# Mutating a nanobody against a PIN domain-containing protein

The target is a PIN domain-containing protein from Hyphomicrobiales.

Target sequence: MAYSGINFVLDLEACLYFSEAGGNLKAALFQRAKVERIAVPKEVFDQVRIFDKSLADEISESDIEIVELDSDVYVAACALNEIFMTSGHRLNAAANEKVPFIALVHCAQNGAKPPCHLVSGDNGLHSSSMRSLCAALKVPFMEVTSF

Starting nanobody: QVQLQESGGGLVQPGSSLRLSCAASGFVVLLYPLHWVRQAPGKGPEWVSSISGKSNYINYATSVKGRFSISRDNPSKTLYLQMNSLRPEDSAVYYCARGSYYSPVTHDDEYDYRGQGTQVTVSS

The predicted pose of the binder on its target:
């Protein structure tokens, strides 16, 4: 599976954080991708292209991997949604858009240390933030500002 | 931390103009639709206007259409509300709010953060 052994998966807000930061931080991201496996899901990459085509071009020319979600990831995403529903939680549209990427990180775990992390700028305390969803689903999360 | 800070309110005469600002920080501002919501004393919140991340979808409550203009400047992370031809019924605390979902504007009722608000009072 192409995502096995990936160290970090960036979501849309993480990608655009580097676009806004520019300069040294963006350069450091691309240098880090040479020594660690950093991935962007295809669906996130397509959104980056809509918001910032220049960044999308830089990503596609870099060592950052653009990964497809396969059927195993979608099966995992369904299982994670069921955990929420059977726990009495109600998924809204915001949560539904995020769970497949959390499932990708879940599926990318291979027992190696350190584990694969979802990297995001969506660090709010409300229940549908990427931070809160990762915490509830026990998937490793990293704030982009700490990456 | 997501932070939203409104400013620009004040006491003005009917027919006057005011421009409200909202400084946003702690998130990738261009991703999110932003909203103005107002609340008069003793009333529930009233949606005023919304603008998408790229400013390509803009909508207004019928009570303000033609008088108010929403805009945003993503490089400075600032949301604006230009209020013209102010009326006494526009008197309220005005809040900026962030949409809870970062797709095209969903109009009026799913906000995950709002600021402390800025008071607008229109009286003779």
């Amino acid at each position: 599976m192409a995502y096995s052994g990936i160290n970090f998966v960036l979501d849309l807000e993480a990608c655009l954080y580097f676009s806004e930061a520019g300069g040294n931080l963006k350069a450091a991201l691309f240098q880090r991708a040479k020594v660690e496996r950093i991935a962007v899901p295809k669906e996130v990459f397509d959104q980056v292209r809509i918001f910032d085509k220049s960044l999308a071009d830089e990503i596609s020319e870099s060592d950052i991997e653009i990964v497809e979600l396969d059927s195993d990831v979608y099966v995992a995403a369904c299982a994670l949604n069921e955990i929420f529903m059977t726990s009495g939680h109600r998924l809204n549209a915001a949560a539904n858009e995020k769970v497949p990427f959390i499932a990708l990180v879940h599926c990318a775990q291979n027992g190696a240390k350190p584990p694969c992390h979802l990297v995001s700028g969506d660090n709010g305390l409300h229940s549908s933030s990427m931070r809160s969803l990762c915490a509830a689903l026990k998937v490793p999360f990293m704030e982009v500002t700490s990456f | 931390q997501v932070q939203l800070q409104e400013s620009g309110g004040g006491l003005v005469q009917p027919g006057s103009s005011l421009r409200l600002s909202c400084a946003a920080s702690g998130f990738v501002v261009l991703l999110y639709p932003l909203h103005w919501v107002r609340q008069a004393p003793g009333k529930g919140p009233e949606w005023v206007s919304s603008i998408s991340g790229k400013s390509n979808y803009i909508n207004y409550a019928t009570s303000v259409k033609g008088r108010f203009s929403i805009s945003r400047d993503n490089p400075s992370k600032t949301l604006y509300l230009q209020m013209n031809s102010l009326r006494p019924e526009d008197s309220a605390v005005y809040y900026c709010a962030r949409g809870s979902y970062y797709s095209p504007v969903t109009h009026d009722d799913e906000y995950d953060y709002r600021g402390q608000g800025t008071q607008v009072t229109v009286s003779s």

Every structure and outcome here is a computed prediction, untested by experiment.

## Candidate 1

How is the variant with F27->L, V28->L, S100->F and Y113->L predicted to fare against the starting template?

Result: It fares worse. These mutations in the binder's CDR1 and CDR3 loops all install hydrophobic side chains. Neither design can be placed reliably on the target, so contacts cannot explain the decline.

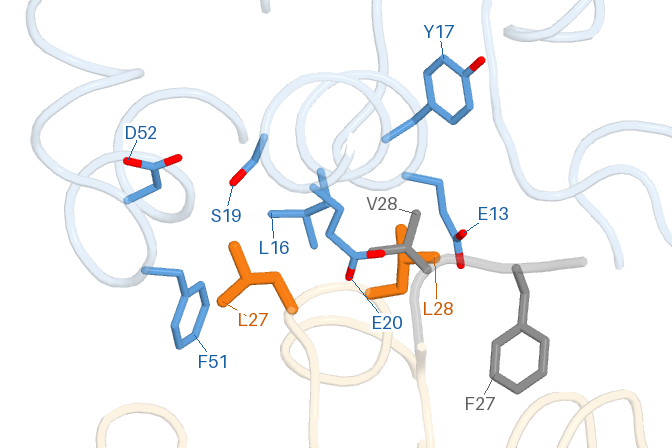
V28->L and F27->L near target E13, L16, Y17 and E20, with old side chains gray, new ones orange and target residues blue. In every panel, a dashed line is a polar contact in that particular model; only those that persist from model to model count as bonds in the text.

## Candidate 2

Do L30->N, Y32->R, Y101->W and Y113->L reduce the binder's predicted affinity?

Result: Yes, they reduce it. CDR1 becomes more polar, while CDR3 has one aromatic side chain enlarged and another removed. The binder's placement remains uncertain, leaving the cause open.

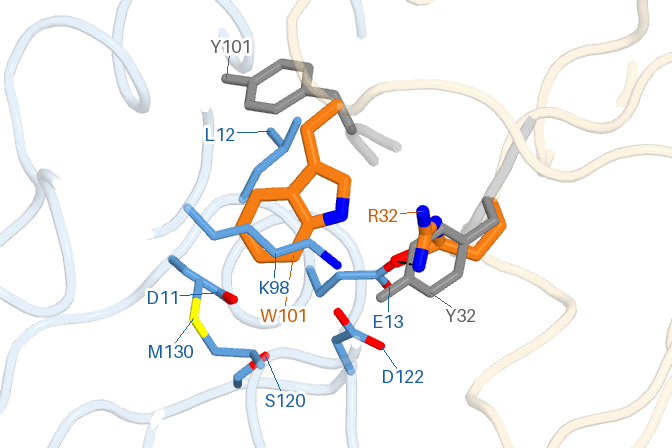
Y101->W and Y32->R near target D11, L12, E13 and D122, with the old binder laid onto the new pose.

## Candidate 3

Is binding expected to get worse or better with L31->I and Y102->F?

Result: Better, most likely, and this becomes the template. An interface now takes shape: binder I31 rests against target L12, E13, L16 and F51, and binder F102 against target E97, K98 and F101. Isoleucine's branching may suit its largely hydrophobic patch, but neither mutation is tested alone.

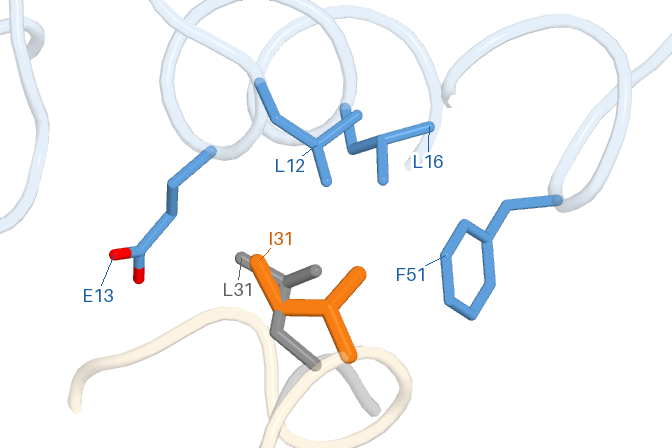
L31->I beside target L12, E13, L16 and F51.

## Candidate 4

How does the variant with G99->S and P104->K compare with the template in the predictions?

Result: It fares far better, and both mutations are kept. Neither CDR3 position touches the target steadily, before or after. Binder F102 replaces binder S100 against target A94, and binder R98 loses its salt bridge to target D122. These contacts do not explain the gain, though replacing glycine and proline may change the loop's preferred shape.

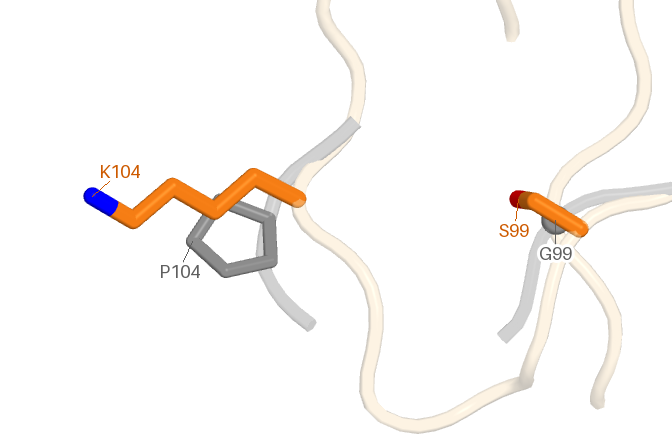
G99->S and P104->K, with no target residue close enough to draw.

## Candidate 5

Do V28->M and Y32->N lower the modelled affinity?

Result: Yes, greatly. In the template, binder V28 nestles against target E13, L16, Y17 and E20, and both its backbone and binder Y32 hydrogen-bond to that E13. The variant has no reliable placement. Methionine may crowd the target helix, or asparagine may be too short to replace tyrosine.

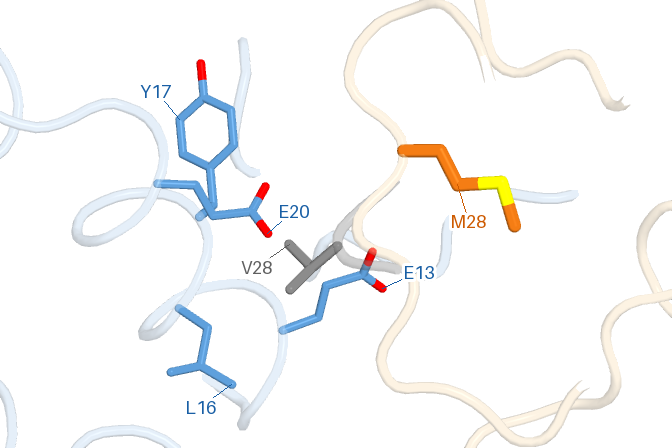
V28->M near target E13, L16, Y17 and E20, with the variant laid onto the template's pose.

## Candidate 6

Does predicted binding get worse or better with Y101->I and F102->Y?

Result: Much worse, most likely. Binder I101 still touches target L12 but lacks the hydroxyl for tyrosine's hydrogen bond to target D11. Binder Y102 keeps phenylalanine's neighbours. The visible loss is thus at position 101, although the two effects cannot be separated.

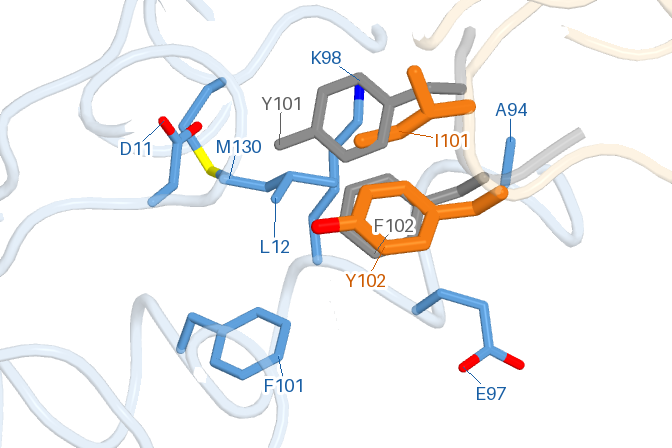
F102->Y and Y101->I among target D11, L12, E97, K98 and F101.

## Candidate 7

How is the variant with L30->M, F102->Y, T106->L and D109->G expected to fare?

Result: It fares better, and all four mutations enter the template. With its added hydroxyl, binder Y102 hydrogen-bonds to target D11 while lying against target E97, K98, F101 and M130. Binder residue 30 shifts from target F51 to L16, and binder positions 106 and 109 still make no lasting contact.

Elsewhere, binder K104 gains a salt bridge to target E97, and binder Y101 reaches target E13. The new polar bonds plausibly help, but no single mutation can take the credit.

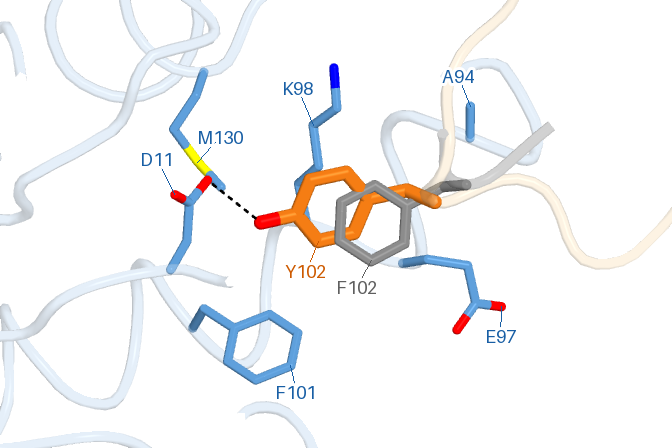
F102->Y among target D11, E97, K98, F101 and M130.

## Candidate 8

Do K54->L and Y101->P reduce the computed affinity?

Result: No, they leave it about as is, and the template stays. Binder L54 in CDR2 covers target I50 and F51 as lysine did. Binder P101 loses the hydrogen bond to target D11 and only grazes target L12 and Q47. New contacts, binder I31 with target L16 and binder Y102 with target L12, may compensate.

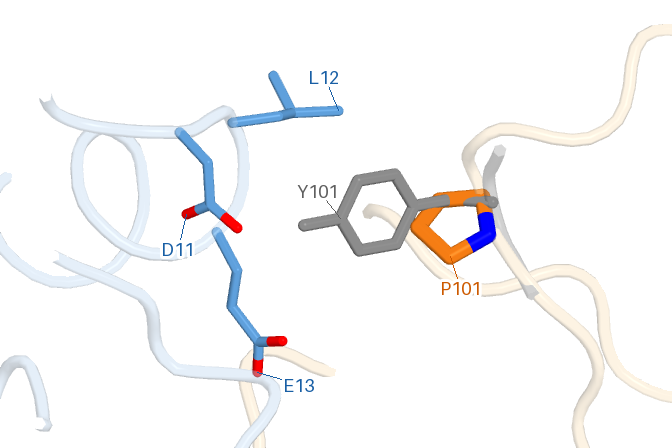
Y101->P beside target D11, L12 and E13.

## Candidate 9

Is modelled binding worse or better with V28->H and Y102->L?

Result: Far worse, most likely, and the binder's position becomes uncertain. Histidine is bulkier and more polar than the valine beside target L16 and Y17. Leucine offers neither tyrosine's ring against target F101 nor its hydroxyl for target D11. Either change could be responsible.

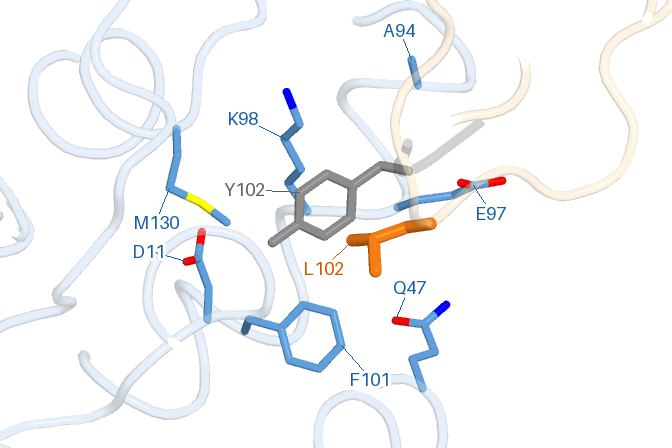
Y102->L near target D11, E97, K98, F101 and M130.

## Candidate 10

How does the variant with M30->R, K54->L, Y101->V and V105->D fare in the predictions?

Result: It fares worse. Binder R30 trades contact with target L16 for salt bridges to target E20 and D52 and a hydrogen bond to the target's F51 backbone. However, binder positions 101 and 102 both lose their bonds to target D11, and binder L54 leaves target I50. Binder D105 has no steady partner. The losses appear to outweigh the new charge pairs.

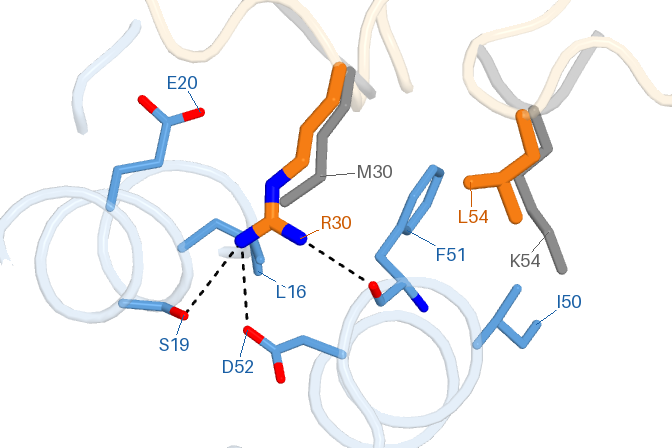
M30->R and K54->L near target L16, E20, I50, F51 and D52.

## Candidate 11

Do V28->L, S100->D, K104->Q and Y113->F weaken predicted binding?

Result: Yes, sharply. Binder L28 loses target Y17 and the backbone bond to target E13, while neutral Q104 gives up the salt bridge to target E97. Binder D100 pairs with target K98 but sits near target D122, which may repel it. Binder F113 keeps touching target H126, but binder Y102 loses its bond to target D11. Several changes may share the blame.

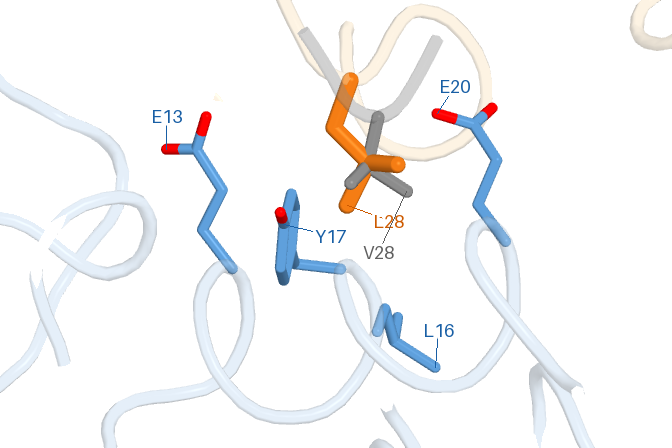
V28->L beside target E13, L16, Y17 and E20.

## Candidate 12

Should we expect worse or better binding with F27->T and Y101->R?

Result: Much worse, most likely, with no dependable placement. In the template, binder F27 only brushes the target, whereas binder Y101 engages target D11, L12 and E13. Arginine may fit poorly despite those acidic neighbours, or F27 may support CDR1's shape.

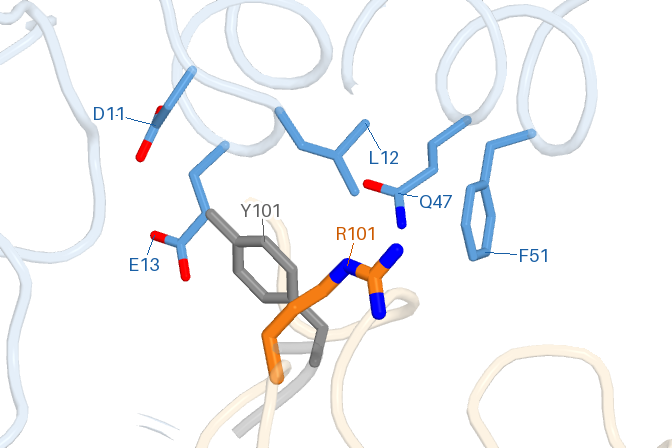
Y101->R near target D11, L12 and E13.

## Candidate 13

How is the variant with K54->R, S100->A, Y102->G and Y113->K predicted to compare with the template?

Result: It fares far worse. Binder R54 retains target I50 and F51, and binder A100 stays peripheral. Lacking a side chain, binder G102 loses all of tyrosine's contacts. Binder K113 also leaves target H126, and binder Y101 slips off target L12 and E13. Lost aromatic packing is a likely cause.

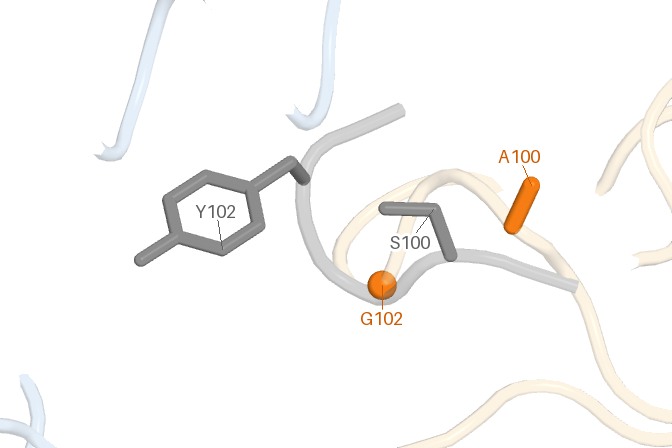
Y102->G and S100->A, with the old binder laid onto the new pose and no target residue close enough to draw.

## Candidate 14

Do V29->F and K54->L reduce the expected affinity?

Result: No, it stays about level, and the template is unchanged. Binder residue 29 only skims target E20 in either form, so the ring adds little. Binder L54 keeps target F51 but not I50, again suggesting that this position needs no positive charge.

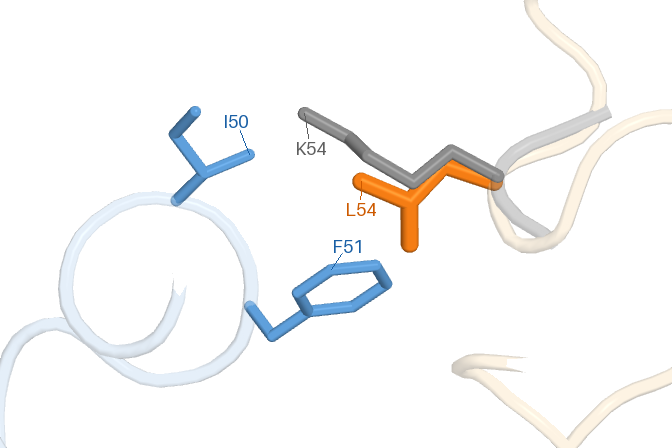
K54->L beside target I50 and F51.

## Candidate 15

Does computed binding get worse or better with K54->L, Y101->P, K104->S and L106->V?

Result: Worse, most likely. The first two mutations were neutral together in candidate 8, which points to the other pair. Binder residue 106 has no steady contact either way, while binder S104 loses lysine's salt bridge to target E97. That loss is the likelier cause, even though binder R98 regains its bridge to target D122.

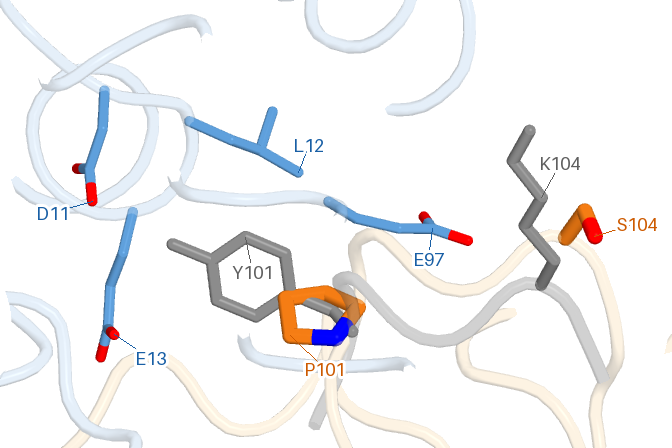
Y101->P and K104->S near target D11, L12, E13 and E97.

## Candidate 16

How is the variant with V28->M, M30->F, Y102->Q and S103->M expected to fare?

Result: It fares far worse and cannot be placed with confidence. Binder positions 28 and 30, both against target L16 in the template, grow bulkier, as does peripheral 103. Glutamine removes the ring that lay against target F101 and M130. Crowding and lost packing are both plausible.

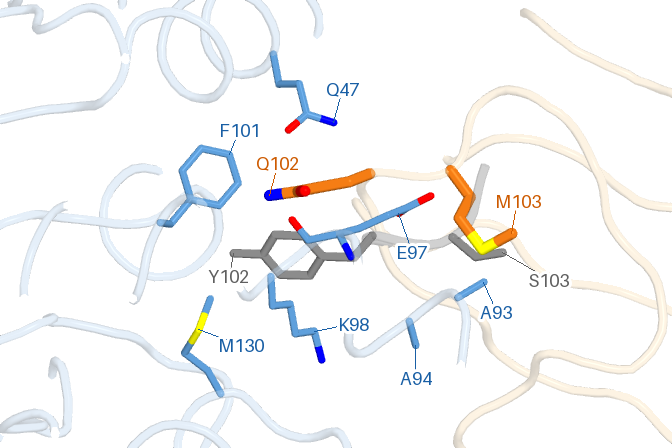
Y102->Q and S103->M near target A94, E97, K98, F101 and M130.

## Candidate 17

Do M30->W, K54->Y, Y101->K and Y113->T lower the predicted affinity?

Result: Yes, greatly, and no clear binding arrangement remains. Rigid rings replace flexible chains beside target L16, I50 and F51, while the tyrosines facing target D11 and H126 disappear. The cause cannot be narrowed to one mutation.

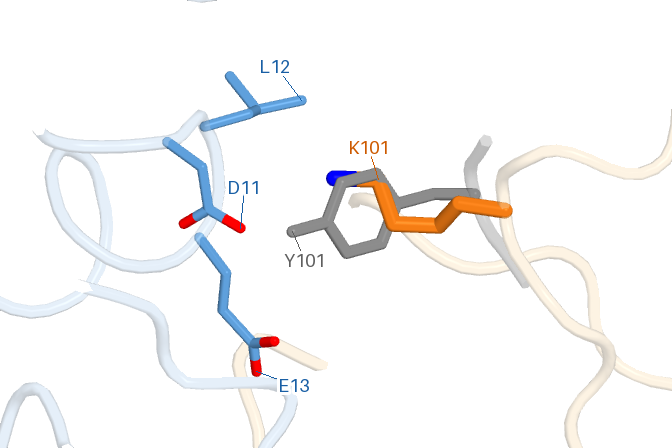
Y101->K near target D11, L12 and E13, with the variant laid onto the template's pose.

## Candidate 18

Is binding predicted to get worse or better with Y102->I and Y113->W?

Result: Worse, most likely. Binder I102 touches target L12 and makes a backbone hydrogen bond to target E97, but neither it nor binder Y101 now bonds to target D11. Binder W113 loses target H126. Hydrophobic bulk alone seems a poor substitute for these tyrosines.

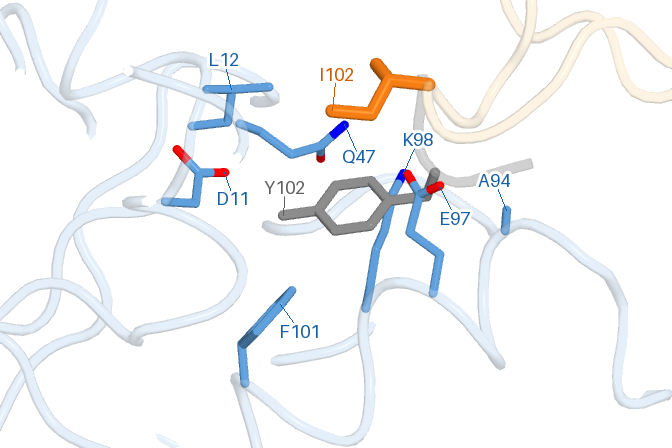
Y102->I among target D11, L12, E97, K98 and F101.

## What does this target want from a binder?

The best design is candidate 7, carrying L30->M, L31->I, G99->S, P104->K, T106->L and D109->G, with tyrosine restored at 102. It is predicted to fare far better than the start, with moderate confidence in its interface.

Final sequence: QVQLQESGGGLVQPGSSLRLSCAASGFVVMIYPLHWVRQAPGKGPEWVSSISGKSNYINYATSVKGRFSISRDNPSKTLYLQMNSLRPEDSAVYYCARSSYYSKVLHDGEYDYRGQGTQVTVSS

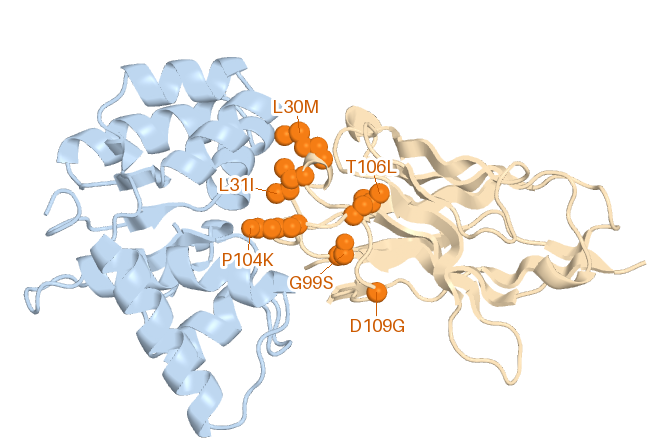
The whole final complex, target pale blue and binder pale orange, with side chains that differ from the start as orange spheres.

In CDR1, the predictions favor compact V28 and hydrophobic M30 and I31 against the target surface around L12, L16, Y17 and F51, with binder Y32 hydrogen-bonding to target E13. In CDR2, lysine or leucine at 54 can cover target F51. Binder framework residue K77 pairs with target E20.

In CDR3, they favor an aromatic ring at 102 against target K98 and F101, with tyrosine also able to reach target D11. Binder Y101 bonds to D11 too, though proline is tolerated alongside L54. They also favor S99 together with K104, whose positive charge can meet target E97, and keeping binder Y113 against target H126.

The predictions discourage larger residues at binder position 28, nonaromatic ones at 102, positive charge at 101 and removal of the lysine at 104. Each warning is an inference from mutations made in combination.